# A minibinder against Ribonuclease P protein component 2

The target is Ribonuclease P protein component 2.

Target sequence: MKGLKNLPLSLRERKRYIAFKIIPEEGEDFTYSDLQAGIWNTLLDFLGEYGVSRTSFWLMKDCWDEGQKMGILRCNHKSIDVVLTSLGMIDRLGDNRITFKILNITGTINSIKKKNYCSFKG

Starting binder sequence: QEKLLYRASIYFALVQALLYADEDNNENDFWEKAEKYKNLDDLIEAMKKSADLVEEKIKKIEGSPKAKFYKKFAKKYKKKIKEIEEEAKQ

In silico complex, binder last:
């Protein structure tokens, strides 16, 4: 395990955090499981299992705000474009019509949490 | 009106993120930038210009696996622009 932590920062995987909000079309409700399944299935359809694993994709359940329908996900910096295009293709979670609203993208979890707490406007 | 501007802003913020999220020091608030538009015609024009920028990026990566993802997204985005324009005339 020791050798991996000795790599220069330029060779290490850089992470990106994407804050998003789900806008339901007609006030219909969906579950967190619907969100997970919708995102996961879309990424799998585009990238396959190996492709998704190479994105380092992670949906951060502890950051999910059920009341505001806001969440945070993580991926590596080289995969941001395939993740964003995949999210942009999602129009439904289960039987519910929705739209993904991208709020901001940062390099650290502290920054993304701070911006979204202060920048939400409805 | 307000609902249509809001919808357009959501799509515009997504395209801005796609175009500019790869930059180092990326502390961008794409929704903040999108919500500054207060006139729908101005936003539609900005969306059309951003669609052109996506097409330019597709040309630069033509033949790569990523080009397929950008092409699918660009087609959907252009369709959304047309839908918003049509609704604005009603």
């Amino acid at each position: 395990m020791k050798g991996l932590k000795n790599l220069p920062l330029s060779l290490r995987e850089r992470k990106r955090y994407i804050a998003f909000k789900i806008i339901p079309e007609e006030g219909e409700d969906f579950t967190y499981s619907d969100l997970q399944a919708g995102i996961w299935n879309t990424l799998l359809d585009f990238l396959g299992e190996y492709g998704v694993s190479r994105t380092s994709f992670w949906l951060m359940k502890d950051c999910w705000d059920e009341g505001q329908k806001m969440g945070i996900l993580r991926c590596n910096h080289k995969s941001i474009d395939v993740v964003l295009t995949s999210l942009g293709m999602i129009d439904r979670l289960g039987d519910n019509r929705i739209t993904f609203k991208i709020l901001n993208i940062t390099g650290t979890i502290n920054s993304i949490k701070k911006k979204n707490y202060c920048s939400f406007k409805g | 009106q307000e609902k249509l501007l809001y919808r357009a802003s959501i799509y515009f913020a997504l395209v801005q993120a796609l175009l500019y999220a790869d930059e180092d020091n990326n502390e961008n608030d794409f929704w903040e930038k999108a919500e500054k538009y207060k006139n729908l015609d101005d936003l539609i024009e900005a969306m059309k210009k951003s669609a052109d920028l996506v097409e330019e990026k597709i040309k630069k990566i033509e033949g790569s696996p990523k080009a397929k993802f950008y092409k699918k997204f660009a087609k959907k985005y252009k369709k959304k622009i047309k839908e918003i324009e049509e609704e604005a005339k009603q």

All structures and effects on binding here are computed, reflecting a prediction model's judgment of the interface rather than a measurement.

## 1. L14->Q

L14, in the binder's first helix, rests against target L84 and I102. Changing it to glutamine is predicted to strengthen binding greatly, and this candidate becomes the working design. Q14 trades that packing for a hydrogen bond to the backbone of target F100. Its amide probably satisfies a polar group that leucine cannot, providing a directional anchor.

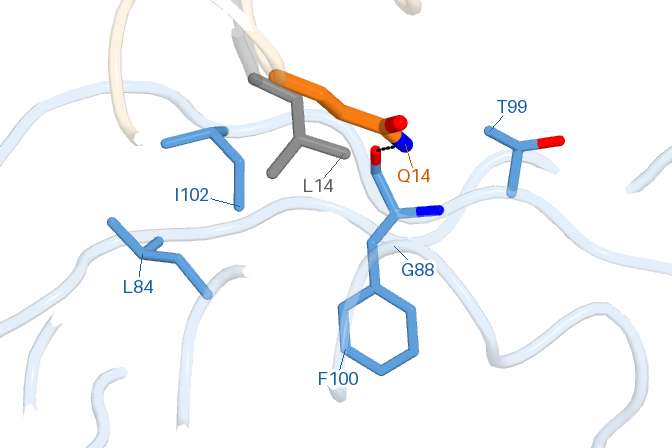
L14->Q, with the old side chain gray, the new one orange, and target residues including L84, F100 and I102 blue. Dashes in these pictures mark polar contacts in a single prediction; the text goes by what most predictions agree on, which may be fewer bonds.

## 2. F30->L + F69->I

Binder F30, in helix 2, pairs its backbone with target L103 and touches I105. In helix 4, binder F69 meets target F46, L47, V82 and T85. Predicted binding hardly changes, and neither mutation is kept. L30 preserves the backbone bond, while I69 still reaches target F46 and T85, suggesting that neither ring is essential.

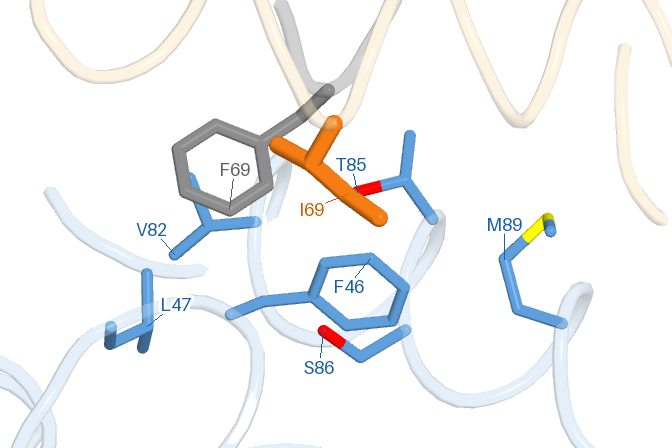
F69->I beside target F46, L47, V82 and T85.

## 3. A17->L

The methyl group of binder A17, in helix 1, sits against target L84. Leucine makes a far poorer predicted binder, so alanine stays. L17 still touches L84, but the binder shifts and its I10 leaves target I23. There is probably too little room for the larger side chain.

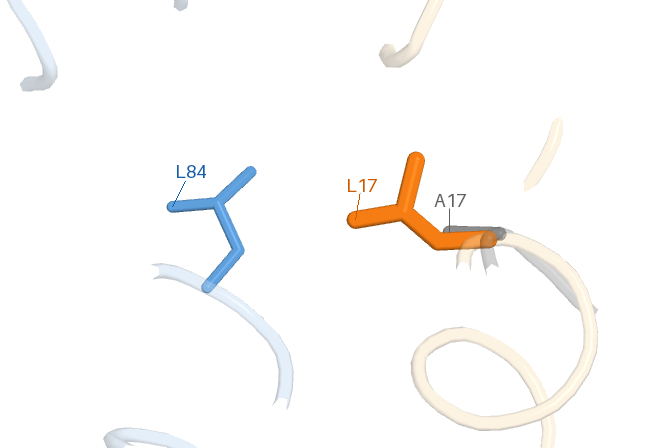
A17->L at target L84, with the old binder laid onto the new pose.

## 4. L18->F + E27->Y

Binder L18, in helix 1, contacts target D81 and T85, while E27, on the binder's strand, grazes target I105 and K115. The candidate underperforms in silico and is dropped. In a shifted pose, F18 retains only target T85, and Y27 lies against target L84, I102 and I105. Either ring could be displacing the binder.

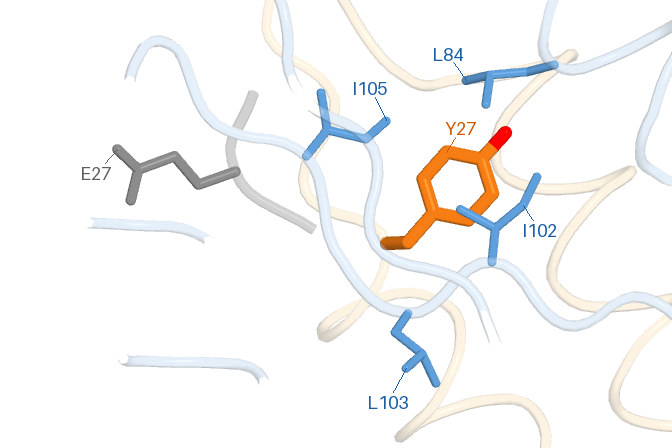
E27->Y near target L84, I102 and I105, with the old binder laid onto the new pose.

## 5. W31->E + F69->H

Binder W31, in helix 2, covers target K101 and L103 and bonds to the L103 backbone. Binder F69 occupies the nonpolar patch around target F46. The pair comes out about level in the prediction and is not adopted. E31 loses the backbone bond but forms a salt bridge with K101, a possible compensation, while H69 keeps most of phenylalanine's contacts.

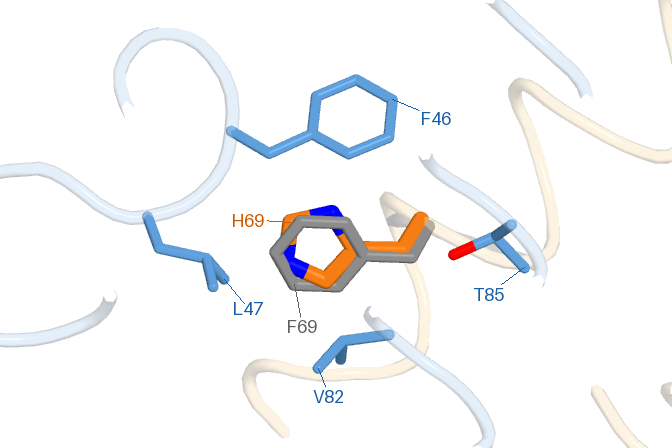
F69->H beside target F46, L47, V82 and T85.

## 6. E23->F

E23 lies in a binder loop and has no lasting contact with the target. Phenylalanine is predicted to weaken binding and is discarded. F23 reaches target I80, D81 and L84, and its backbone bonds to target R16. However, binder A17 leaves L84 and binder F30 loses its bond to target L103. The new contacts seem to displace more useful ones.

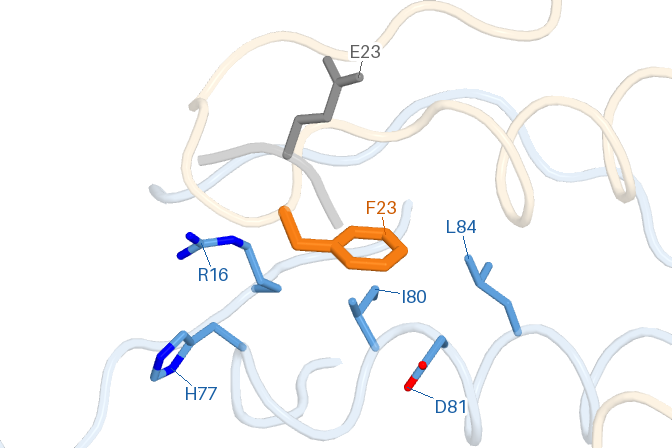
E23->F among target R16, I80, D81 and L84.

## 7. N26->E

Binder loop residue N26 only brushes target I105. With glutamate, predicted binding is much the same, and the working design stands. E26 is equally peripheral, so its charge probably has little to act on.

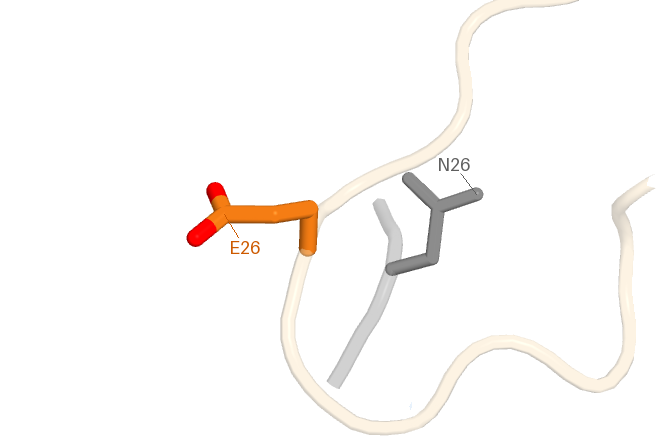
N26->E, with no target residue close enough to be drawn.

## 8. E27->K

This mutation reverses the charge of binder E27, the strand residue at the fringe of target I105 and K115. The candidate comes out behind in the prediction, so glutamate remains. K27 finds no stable partner. The contacts do not explain the decline, though the nearby positive charge of target K115 may favor an acid.

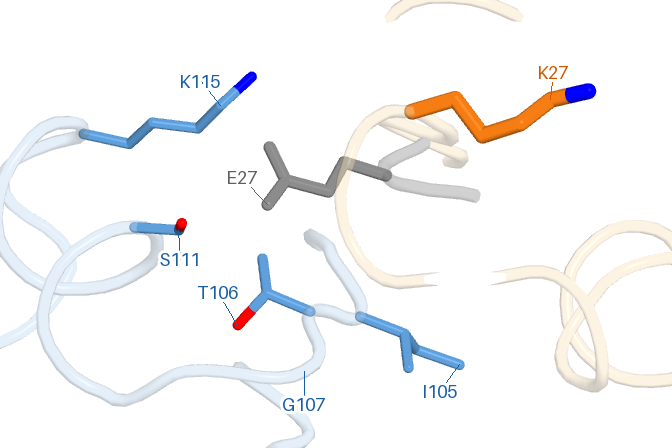
E27->K near target I105, S111 and K115.

## 9. K76->N

From helix 4, binder K76 bonds to the backbone of target G88, leans on M89 and forms a salt bridge with D91. Asparagine performs comparably in silico and is not carried forward. N76 retains only the M89 contact, but binder K80 takes over the bond to G88, which may cushion the loss.

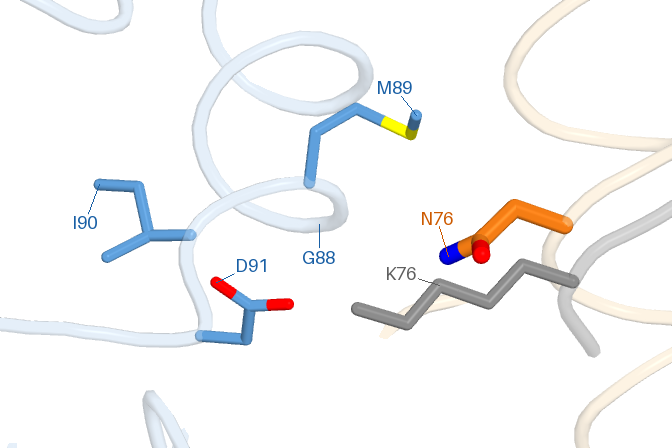
K76->N beside target G88, M89 and D91.

## 10. A17->Y

Tyrosine replaces binder A17, where helix 1 meets target L84. Binding is predicted to weaken sharply, and the mutation is rejected. Y17 contacts target D81 and L84, but the binder moves and its Q14 loses the bond to target F100. As with leucine, bulk appears to keep the helix from seating closely.

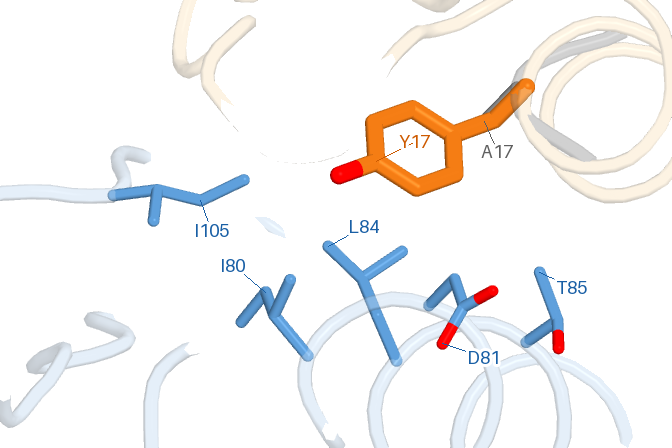
A17->Y near target D81 and L84, with the old binder laid onto the new pose.

## 11. D22->E

Binder D22, in the loop after helix 1, makes glancing contact with target I80. Lengthening it to glutamate gives a poorer predicted binder, which is set aside. E22 places its carboxylate near target D81, making repulsion between like charges the likely cause.

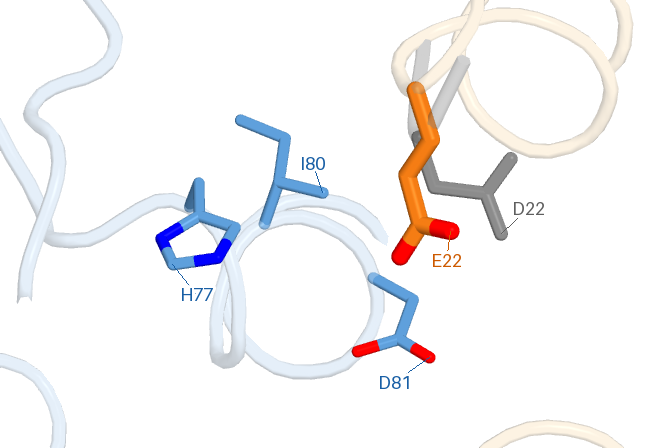
D22->E near target H77, I80 and D81.

## 12. K66->M + K72->R

Both lysines belong to binder helix 4. K66 bonds to the backbone of target K78, forms a salt bridge with D81 and touches V82, while K72 lies along target F46. The pair underperforms in silico and is not retained. M66 keeps only the V82 contact, and R72 leaves F46, scarcely reaching target M89. Lost polar bonds or lost packing could be responsible, but the mutations cannot be judged separately.

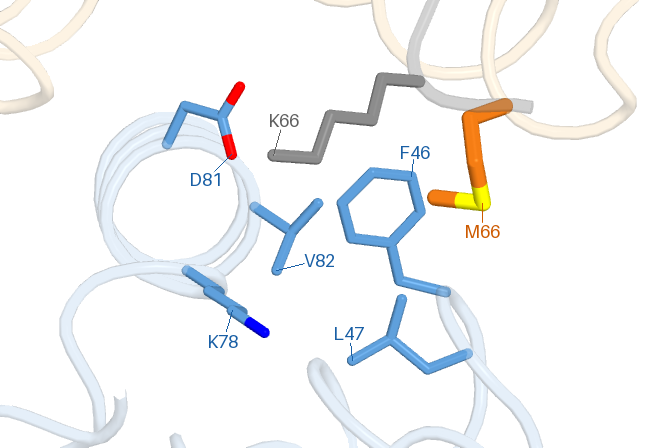
K66->M beside target K78, D81 and V82.

## 13. D24->Q + E27->W

Binder loop residue D24 forms salt bridges with target R14 and R16, while binder E27 skims target I105 and K115. The candidate falls far behind in the prediction and is dropped. Q24 disengages, W27 settles on target I80, L84 and I105, and the pose shifts, breaking the backbone bond between binder N28 and target I105. As in candidate 4, a ring at position 27 may pull the strand out of place, though neither candidate isolates that effect.

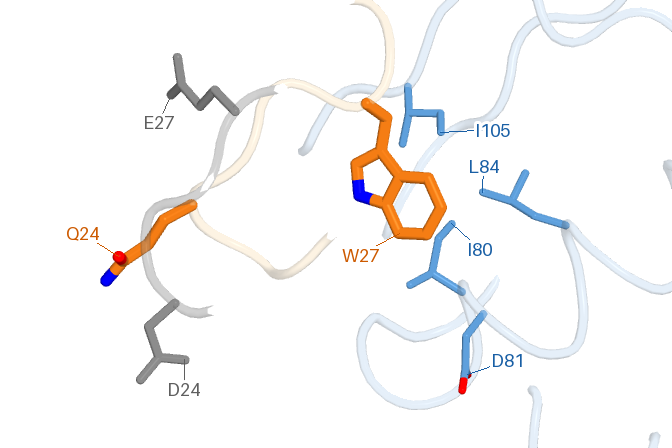
D24->Q + E27->W with target I80, L84 and I105, the old binder laid onto the new pose.

## 14. E23->S + F30->V

Binder E23 has no regular target partner, whereas binder F30 engages target L103 and I105. Predicted binding is essentially unchanged, and the working design stays. S23 remains free, and V30 keeps the L103 backbone bond while touching target I102 and I105. A smaller nonpolar side chain appears sufficient here.

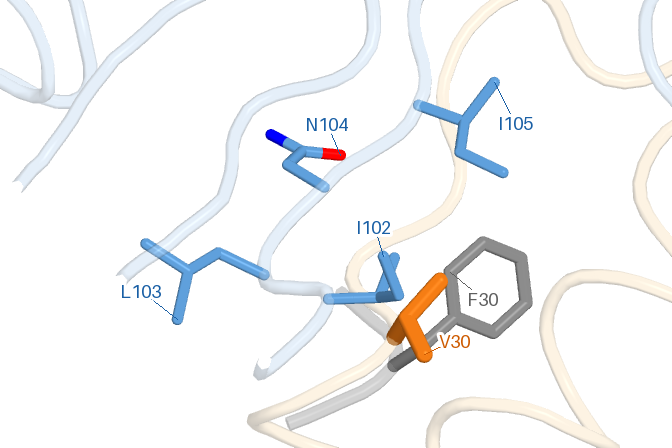
F30->V beside target I102, L103 and I105.

## 15. F30->Y

This mutation adds a hydroxyl to binder F30, whose ring lies on target I105. The candidate roughly ties with the working design in silico and does not replace it. Y30 maintains the packing and the backbone bond to target L103. As with leucine and valine, preserving these seems to matter more than side-chain identity.

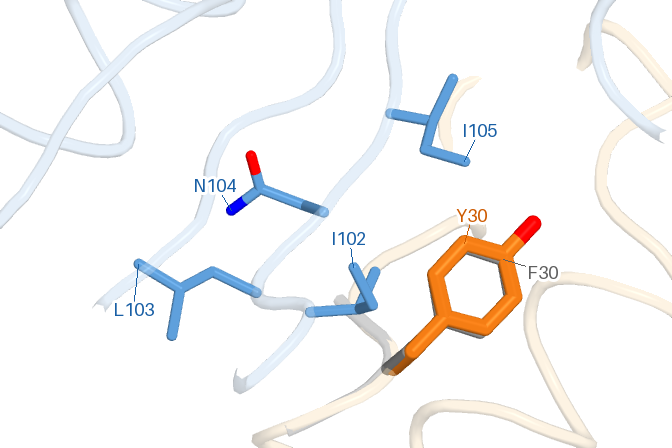
F30->Y beside target L103, N104 and I105.

## 16. A13->S

Binder A13, in helix 1, sits just within reach of target I102. Serine makes little difference to predicted binding and is not kept. S13 gains a hydrogen bond to the I102 backbone, but this may only repay the cost of stripping water from its hydroxyl.

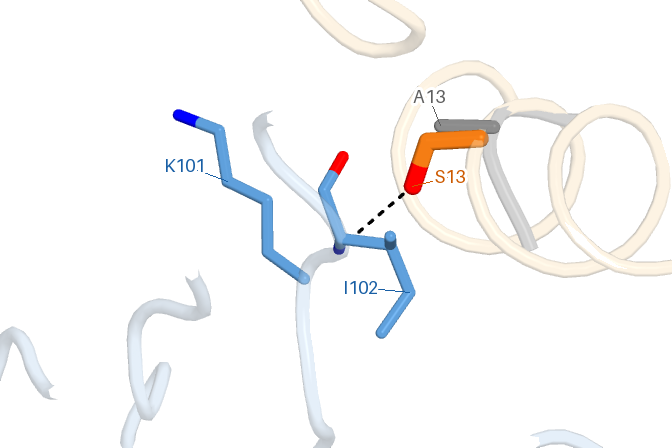
A13->S near target K101 and I102.

## 17. K66->S

Binder K66, which contacts target K78, D81 and V82, is shortened to serine. The prediction is about even, so lysine remains. S66 still hydrogen-bonds to D81. A neutral polar partner may therefore serve in place of the salt bridge, an option methionine lacks.

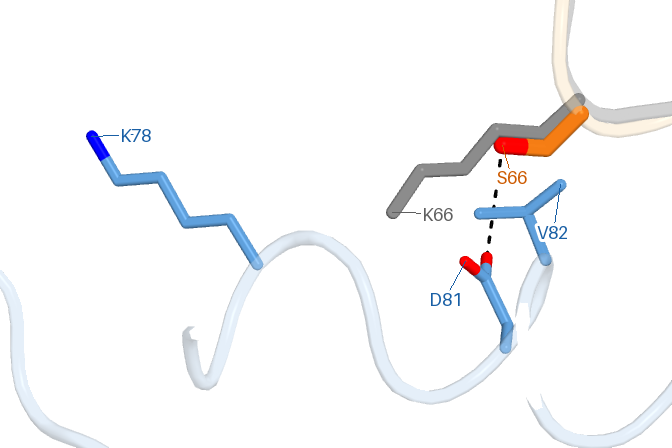
K66->S beside target K78, D81 and V82.

## 18. F69->A + K72->A

In helix 4, binder F69 spans target F46, L47, V82 and T85, and binder K72 also touches F46. The double alanine outperforms the working design in silico and takes its place. Both alanines contact F46, and A72 reaches target M89. Binder K68 and Y70 gain packing with target F46 and T85 respectively, and binder E27 forms a salt bridge with target K115. Smaller side chains may let the helix settle closer, although neither mutation can be credited alone.

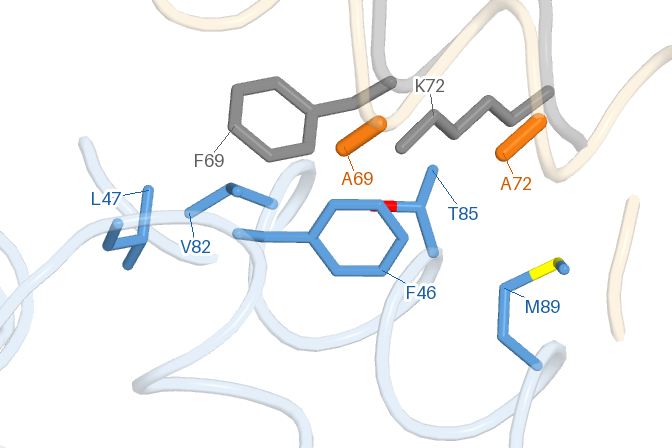
F69->A + K72->A near target F46, T85 and M89.

## The resulting design

The best design overall carries L14->Q + F69->A + K72->A and is a far better predicted binder than the start.

Final sequence: QEKLLYRASIYFAQVQALLYADEDNNENDFWEKAEKYKNLDDLIEAMKKSADLVEEKIKKIEGSPKAKAYKAFAKKYKKKIKEIEEEAKQ

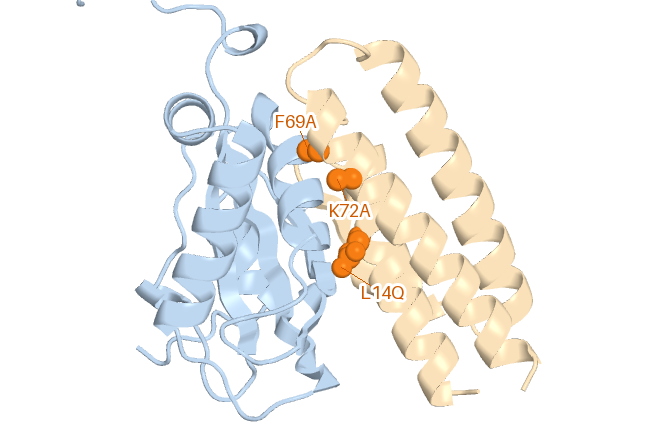
The final complex, with the target pale blue, the binder pale orange, and the mutated side chains Q14, A69 and A72 as orange spheres.

## What the predictions favor

In binder helix 1, the predictions favor glutamine at 14, bonded to the backbone of target F100, and a very small residue at 17 against target L84. Nonpolar I10 and L18 on the binder supply flanking contacts.

Binder N28, F30 and W31 pair with the target backbone at I105 and L103, and position 30 accepts aliphatic or aromatic side chains. Glutamate is the preferred residue among those tried at binder position 27, near target K115.

In helix 4, the predictions favor alanines together at 69 and 72, facing target F46. Binder Y70 and F73 cover target T85, while lysine or serine at 66 offers a polar partner to target D81. The salt bridges of binder D24 and K76 appear dispensable, since candidates can lose them with little predicted change.

The changes to avoid are bulk at binder position 17, a positive charge at 27, a longer acid at 22, and probably aromatic rings at 23 or 27 that reach toward target L84. On this surface, added contacts are not expected to help when they disturb the seating of helix 1 or the backbone pairing.